The target is 1-(5-phosphoribosyl)-5-[(5-phosphoribosylamino)methylideneamino] imidazole-4-carboxamide isomerase from Chthonomonadaceae.

Target sequence: MDIYPAIDLKGGKCVRLSQGQFAQITTYSEDPLKMAKRWKAEGAQRLHIVDLDGARKGSPDPTNLEVLRQIVRQVGLPIQFGGGVRSGEVVERMLRLGVERVVVGTTAATEEKLIEGLFTVYGDKIVVGVDARDGMVAIQAWQMQVNEPALSFIGRMVKLGAKRFVFTDISKDGMLEGVNLEAIRNAAQAAQGRPLIASGGVTSMKDIEALLQLRQQHPNVEGAIIGKALYAGTLSLPEVIARVKAG

Starting minibinder: MSLRDVMRILREAIRKNGNHSAEEIAIRREAMRRIYERIGGGGNVEAVIELVMSWSEESLKSLLERLR

Predicted starting complex, target first:
Amino acid sequence: MDIYPAIDLKGGKCVRLSQGQFAQITTYSEDPLKMAKRWKAEGAQRLHIVDLDGARKGSPDPTNLEVLRQIVRQVGLPIQFGGGVRSGEVVERMLRLGVERVVVGTTAATEEKLIEGLFTVYGDKIVVGVDARDGMVAIQAWQMQVNEPALSFIGRMVKLGAKRFVFTDISKDGMLEGVNLEAIRNAAQAAQGRPLIASGGVTSMKDIEALLQLRQQHPNVEGAIIGKALYAGTLSLPEVIARVKAG
Amino acid sequence: MSLRDVMRILREAIRKNGNHSAEEIAIRREAMRRIYERIGGGGNVEAVIELVMSWSEESLKSLLERLR
């Protein structure tokens, strides 16, 4: 199981949102490059990086992209990047920067020809970000919902050629309340064997054990993104890495 | 869909969008040709044409460099 320490960028700084709401921001005031180097030193093999300003405005933020560029150059870990990716031009730009995978958010639901073209051209470099609140797809930095169940959206993306998913239950993100295992299981089933990365609510080793157990039935649960618990210190990244390596 | 059909549809799309410089036409044609070589007419070729039409010349040059 792959572990993705999360780095959320706002104004060039590392922050965390509660339930995806900008009004509920915990600012760590940490240098994002220092955080990326710390996660690498603690044994991370991958990073998940989000441009929160880009997600809100629908295009990458220049200040956050400069931070991303520094992380790519100095840390050297495979990076999964999202936020403000709404065109093939932006996808190509991120890949040229040295990002390994580009997350295309749930706004993709409104532009089927765009996302299908991206799957065709870029293949497994595209990750579909599925953000769900109460089982329904959420968009625009989680401030709006569309009238589509998240599981139906996943199935539709599979039909269009999706190769990988990130699934976030917004109610659990940044709340230190544990994962929604039922939602993750159902999303993994809807993905029809495509890799799925779980996000939101990973709080303790109990959540890691639960995800490892879930993988026995759903081996396409490829990884987990861990945010607030690492920054709050309620979960040790070296301990998590040691546990997932042991199987 | 054959490469011949794809290139015909691309030419029609270029004509409709008013992008007329010889360099712009040449780079979009070359980008589409190289993408077609990789996908072999698989996937949604019309969606790929729309992508190619939506990109700036600079972004298409970046793509061609990466596909070398």

Every structure and binding outcome described here is computed rather than measured.

## Trial 1: Ala47Leu

Ala47, in the binder's third helix, rests against the target's Lys113 and Glu116. Ala47Leu, compared with the starting design, is predicted to reduce affinity. Leucine touches the same residues, but the salt bridge from binder Glu50 to Lys113 disappears, suggesting that the extra bulk disturbs this neighboring pair.

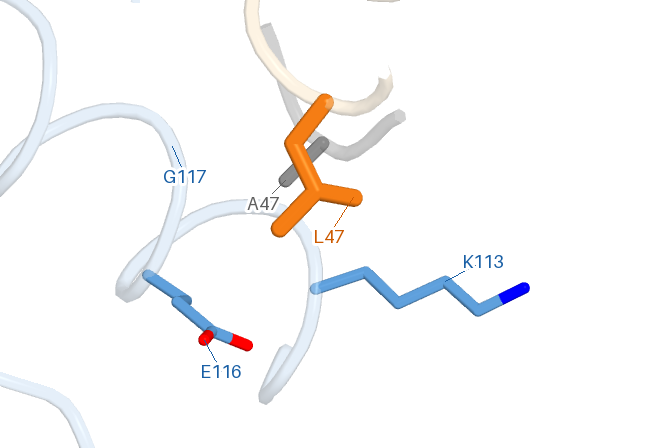
Ala47Leu near target Lys113, Glu116 and Gly117, with the old side chain gray, the new one orange and target residues blue. Here and below, any dashes link polar atoms that lie close in one sampled model; the description keeps to bonds found in a majority of the models.

## Trial 2: Arg66Val

In the binder's fourth helix, Arg66 forms a salt bridge with target Glu92 and touches Leu95 and Tyr122. The mutation is Arg66Val, and the predicted outcome is a decline in binding. No reliable pose emerges, but a short, uncharged valine could not supply that salt bridge.

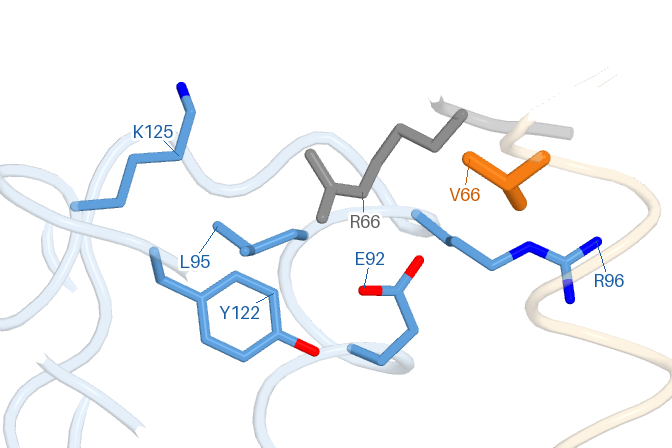
Arg66Val beside target Glu92, Leu95 and Tyr122.

## Trial 3: Glu50Arg

Binder Glu50, in the third helix, pairs with target Lys113. When Glu50Arg is introduced, the modelled complex is weaker. Its geometry is uncertain, though the charge reversal probably turns attraction to the lysine into repulsion.

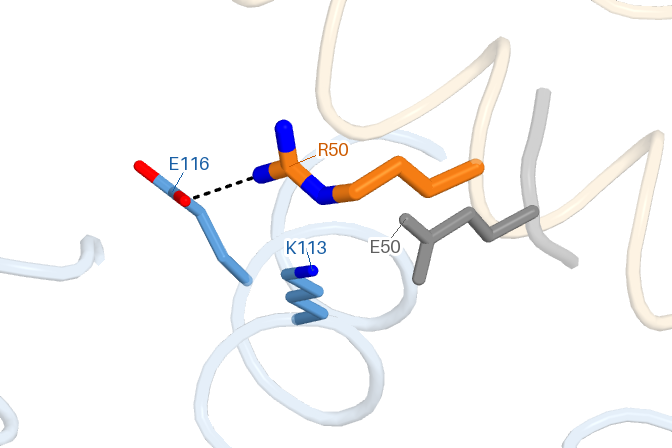
Glu50Arg with target Lys113 and Glu116.

## Trial 4: Ser56Tyr

Ser56, in the loop before the binder's fourth helix, hydrogen-bonds to target Glu89 through both backbone and side chain. With Ser56Tyr, the binder's predicted hold loosens greatly. The variant cannot be placed with confidence; an aromatic ring may not fit where serine approaches the glutamate so closely.

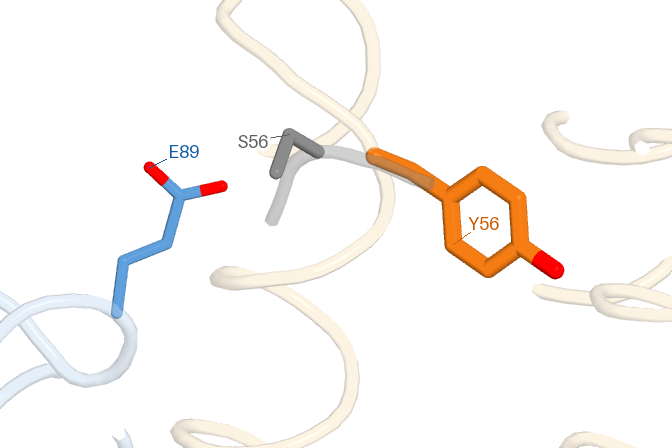
Ser56Tyr, laid onto the earlier design's pose, beside target Glu89.

## Trial 5: Ser59Tyr

Ser59, in the binder's fourth helix, lies against target Glu89. With Ser59Tyr, the binder is expected to bind less avidly. The new contacts are uncertain, and crowding by the ring is one plausible cause.

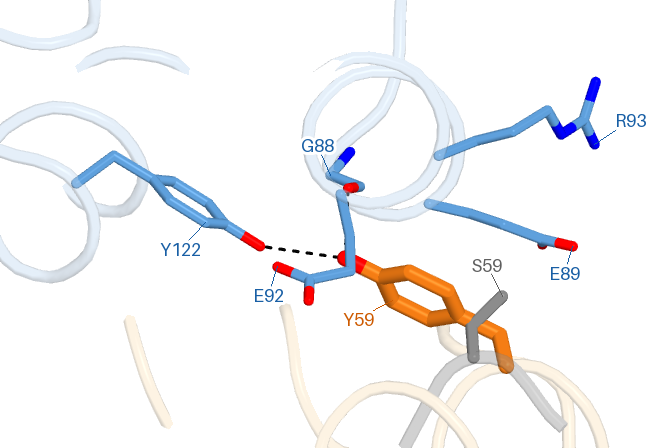
Ser59Tyr near target Glu89, Glu92 and Arg93.

## Trial 6: Ala47Tyr

Binder Ala47 contacts target Lys113 and Glu116. Ala47Tyr is predicted to lower affinity relative to the start, which is still the best design so far. Tyrosine touches target Lys113 and Gly117, and binder Trp55 and Ser59 gain hydrogen bonds. As with leucine, however, binder Glu50 loses its salt bridge, again suggesting too little room at position 47.

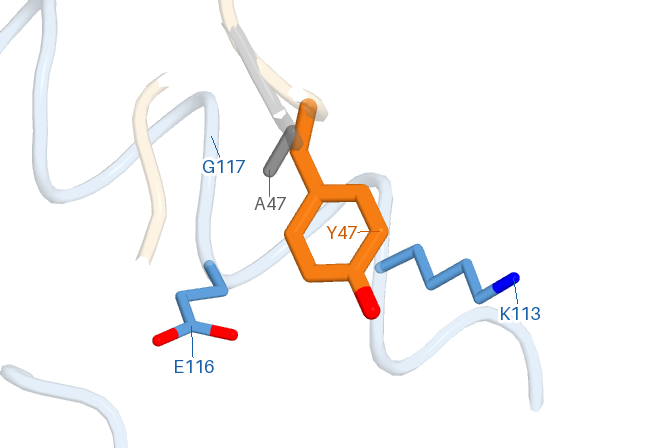
Ala47Tyr with target Lys113, Glu116 and Gly117.

## Trial 7: Ser59Thr

Binder Ser59, which touches target Glu89, is changed to threonine. The predicted outcome is a large improvement, and Ser59Thr is carried forward. Threonine reaches both Glu89 and Glu92 on the target, although binder Arg66 loses contact with target Tyr122. Keeping the hydroxyl while adding a methyl group probably fills a gap too small for tyrosine.

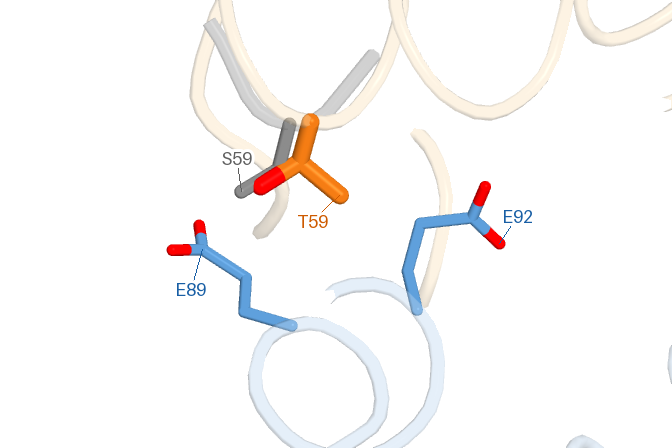
Ser59Thr beside target Glu89 and Glu92.

## Trial 8: Ala26Ser/Val48Ala

Ala26, in the binder's second helix, has no stable target contact, while Val48, in the third, touches target Thr120 and Val121. When Ala26Ser/Val48Ala is introduced, the computed complex is tighter, and both mutations are kept.

Ser26 likewise makes no lasting contact, Ala48 touches only Thr120, and binder Ala47 no longer meets target Lys113. Alanine favors a helix more than valine does, which may help, but neither mutation can be credited separately.

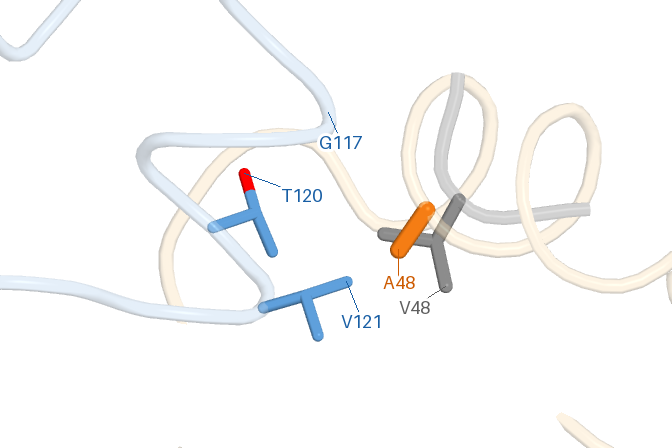
Val48Ala near target Gly117, Thr120 and Val121.

## Trial 9: Ala47Ser/Leu51Ile

Along the binder's third helix, Ala47 now touches target Glu116, and Leu51 covers target Gly117 and Leu118. With Ala47Ser/Leu51Ile, the predicted hold loosens relative to the best design so far.

Ser47 only grazes the target, and Ile51 trades Leu118 for Val121. Binder Asn44 and Ala48 lose their contacts with target Thr120. Both new residues are poorer helix formers than those they replace, so either could be responsible.

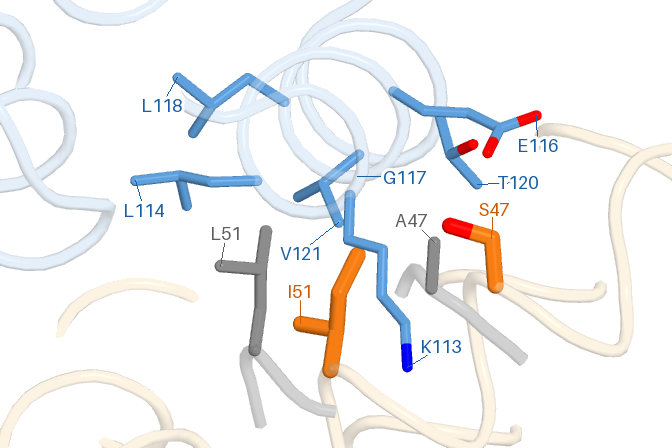
Ala47Ser/Leu51Ile with target Glu116, Gly117, Leu118, Thr120 and Val121.

## Trial 10: Arg38Lys

Arg38, in the binder's second helix, has no persistent partner on the target. With Arg38Lys, the binder is expected to bind about as before, and the mutation is not kept. Lysine finds no partner either, consistent with a position that contributes little.

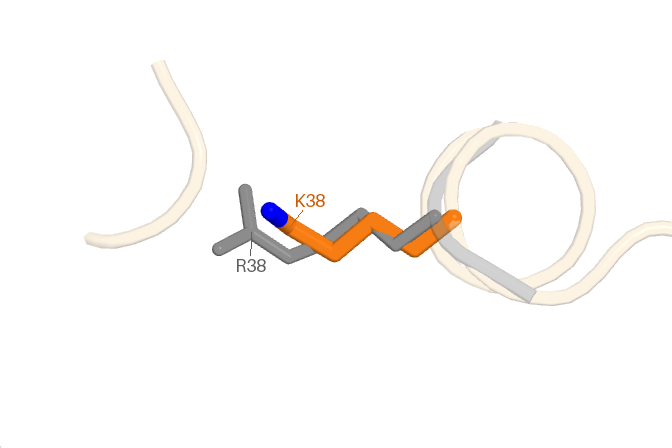
Arg38Lys, with no target residue near enough to draw.

## Trial 11: Asn44Pro

Asn44, in the loop before the binder's third helix, rests on and hydrogen-bonds to target Glu116, and makes a backbone hydrogen bond to target Thr120. Asn44Pro, compared with the best design so far, is predicted to reduce affinity sharply. Proline merely touches Thr120. It has neither a backbone NH nor a polar side chain, so losing these hydrogen bonds together is the likely cause.

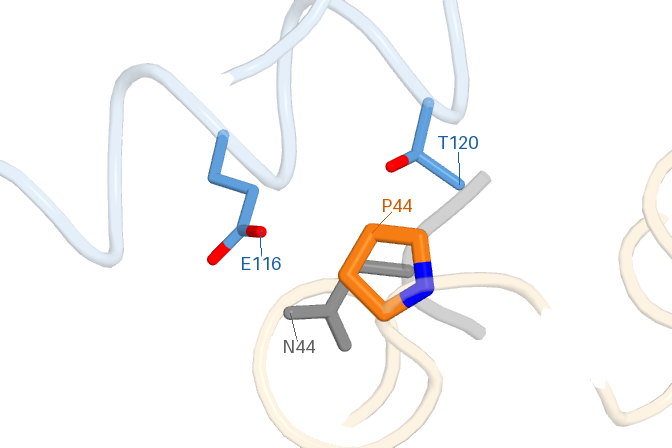
Asn44Pro beside target Glu116 and Thr120.

## Trial 12: Ala48Pro

Binder Ala48, which sits against target Thr120, becomes proline. The predicted outcome is a steep decline in binding. Pro48 touches target Thr120 and Val121, as valine did, but binder Asn44 loses its backbone hydrogen bond. Proline probably distorts the third helix and the approach of the preceding loop.

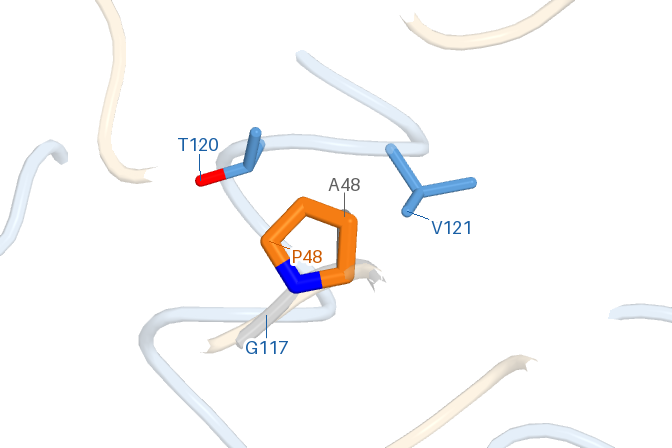
Ala48Pro near target Gly117, Thr120 and Val121.

## Trial 13: Leu51Ala

Binder Leu51 lies over target Gly117 and Leu118. When Leu51Ala is introduced, the modelled complex is about as tight as before, so leucine stays.

Alanine only brushes the target, but binder Trp55 picks up target Leu118 and Val121, and binder Arg38 hydrogen-bonds to the backbone of Val121, perhaps compensating. Binder Asn44 loses its backbone bond here too, so that loss alone is unlikely to explain the proline results.

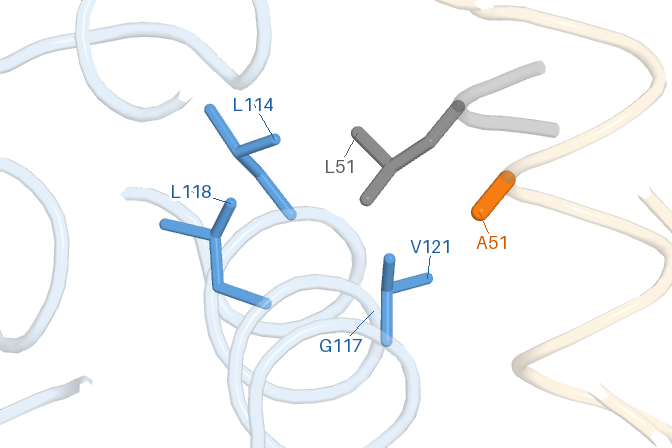
Leu51Ala with target Gly117, Leu118 and Val121.

## Trial 14: Ala47Phe

Binder Ala47 rests on target Glu116. With Ala47Phe, the computed hold on the target loosens greatly. There is no dependable pose to inspect, but the result agrees with leucine and tyrosine: this position seems to lack space for a large side chain.

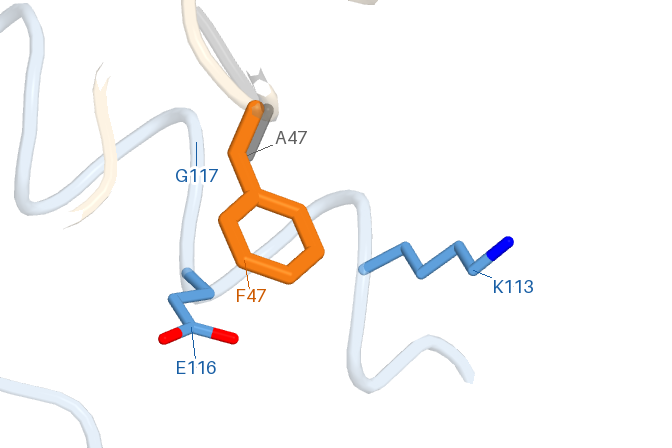
Ala47Phe near target Lys113, Glu116 and Gly117.

## Trial 15: Thr59Phe

Binder Thr59 contacts target Glu89 and Glu92. With Thr59Phe, the binder is expected to bind far less avidly. Its placement is uncertain, but a bulky ring without a hydroxyl is probably a poor match for a narrow site beside glutamates.

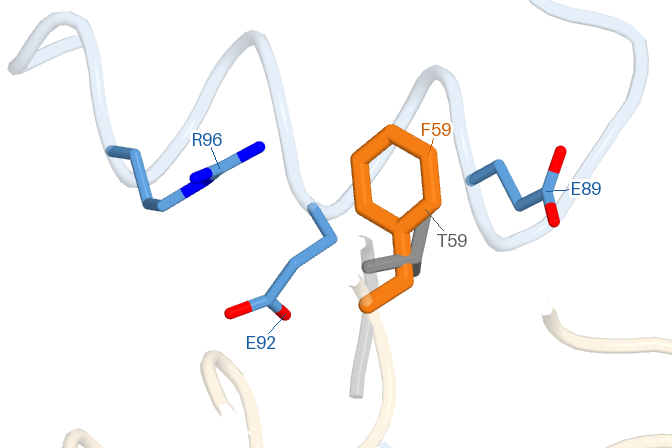
Thr59Phe beside target Glu89, Glu92 and Arg96.

## Trial 16: Trp55Tyr

Trp55, in the loop after the binder's third helix, lies against target Gly88, Glu89 and Tyr122. Trp55Tyr, compared with the best design so far, is predicted to enhance affinity and is carried forward.

Tyrosine still covers Gly88 and Glu89, and adds hydrogen bonds to the Gly88 backbone and to Tyr122. Binder Thr59 gains a hydrogen bond to Glu89, while binder Leu51 and Leu63 reach target Val121. The smaller ring and its hydroxyl seem to satisfy polar groups while letting neighbors settle closer.

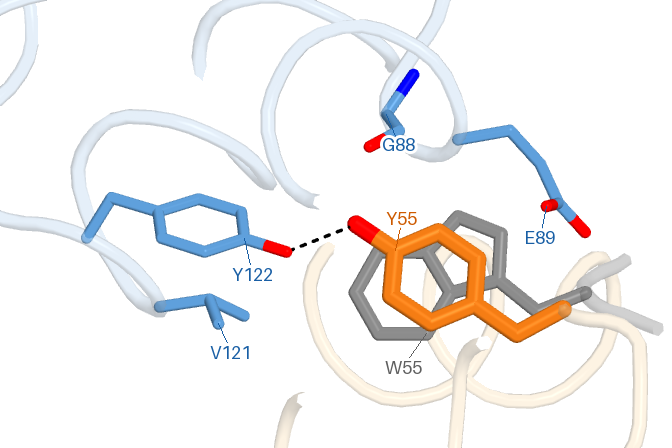
Trp55Tyr with target Gly88, Glu89, Val121 and Tyr122.

## Trial 17: Gly43Gln/Leu63Ile

Gly43, in a binder loop, skims target Thr120. Leu63, in the binder's fourth helix, touches target Glu92, Val121 and Tyr122 and makes a backbone hydrogen bond to Glu92. The change is Gly43Gln/Leu63Ile, and the predicted outcome is a decline in binding.

Gln43 makes no stable contact, Ile63 retains only Glu92, and binder Asn44 loses its hydrogen bonds. The loop may need glycine's flexibility, or isoleucine may fit less well than leucine; this trial cannot separate the two.

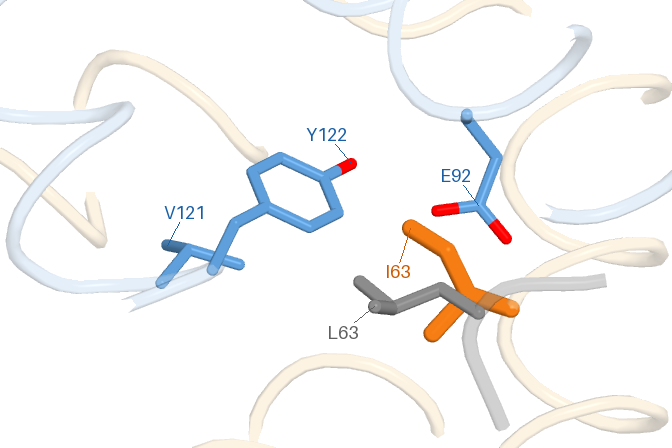
Leu63Ile near target Glu92, Val121 and Tyr122.

## The final design and what the target favors

The best design overall carries Ala26Ser/Val48Ala/Trp55Tyr/Ser59Thr. It is predicted to bind far better than the start, with a confidently modelled interface.

Final sequence: MSLRDVMRILREAIRKNGNHSAEEISIRREAMRRIYERIGGGGNVEAAIELVMSYSEETLKSLLERLR

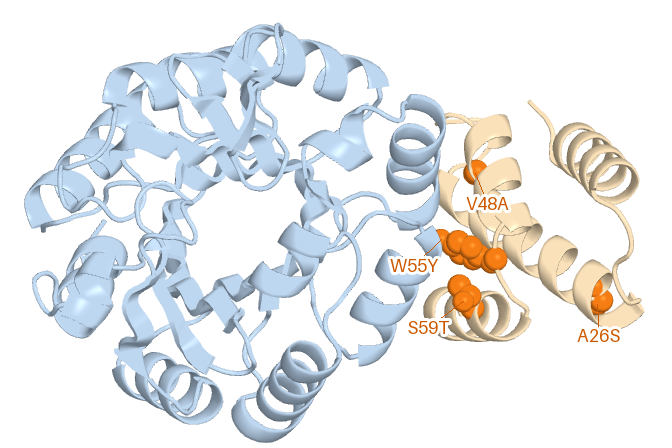
The final complex, with the target pale blue, the binder pale orange and the side chains of Ala26Ser/Val48Ala/Trp55Tyr/Ser59Thr as orange spheres.

The predictions favor a binder that meets the target's acidic Glu89 and Glu92 with small hydroxyl-bearing residues (Ser56, Thr59 and Ser62) and the positive charge of Arg66. Beside them, tyrosine at binder position 55 combines aromatic packing with hydrogen bonds to target Gly88 and Tyr122.

Along the target helix from Lys113 to Tyr122, they favor binder Asn44 for hydrogen bonding, Glu50 opposite the lysine, and alanine at position 47 and possibly 48. The binder's nonpolar Ile35, Leu51 and Leu63 gather around target Val121, although position 51 tolerates alanine.

The predictions argue against bulky side chains at binder positions 47, 56 and 59, proline at 44 or 48, a positive charge at 50, and a short nonpolar residue at 66.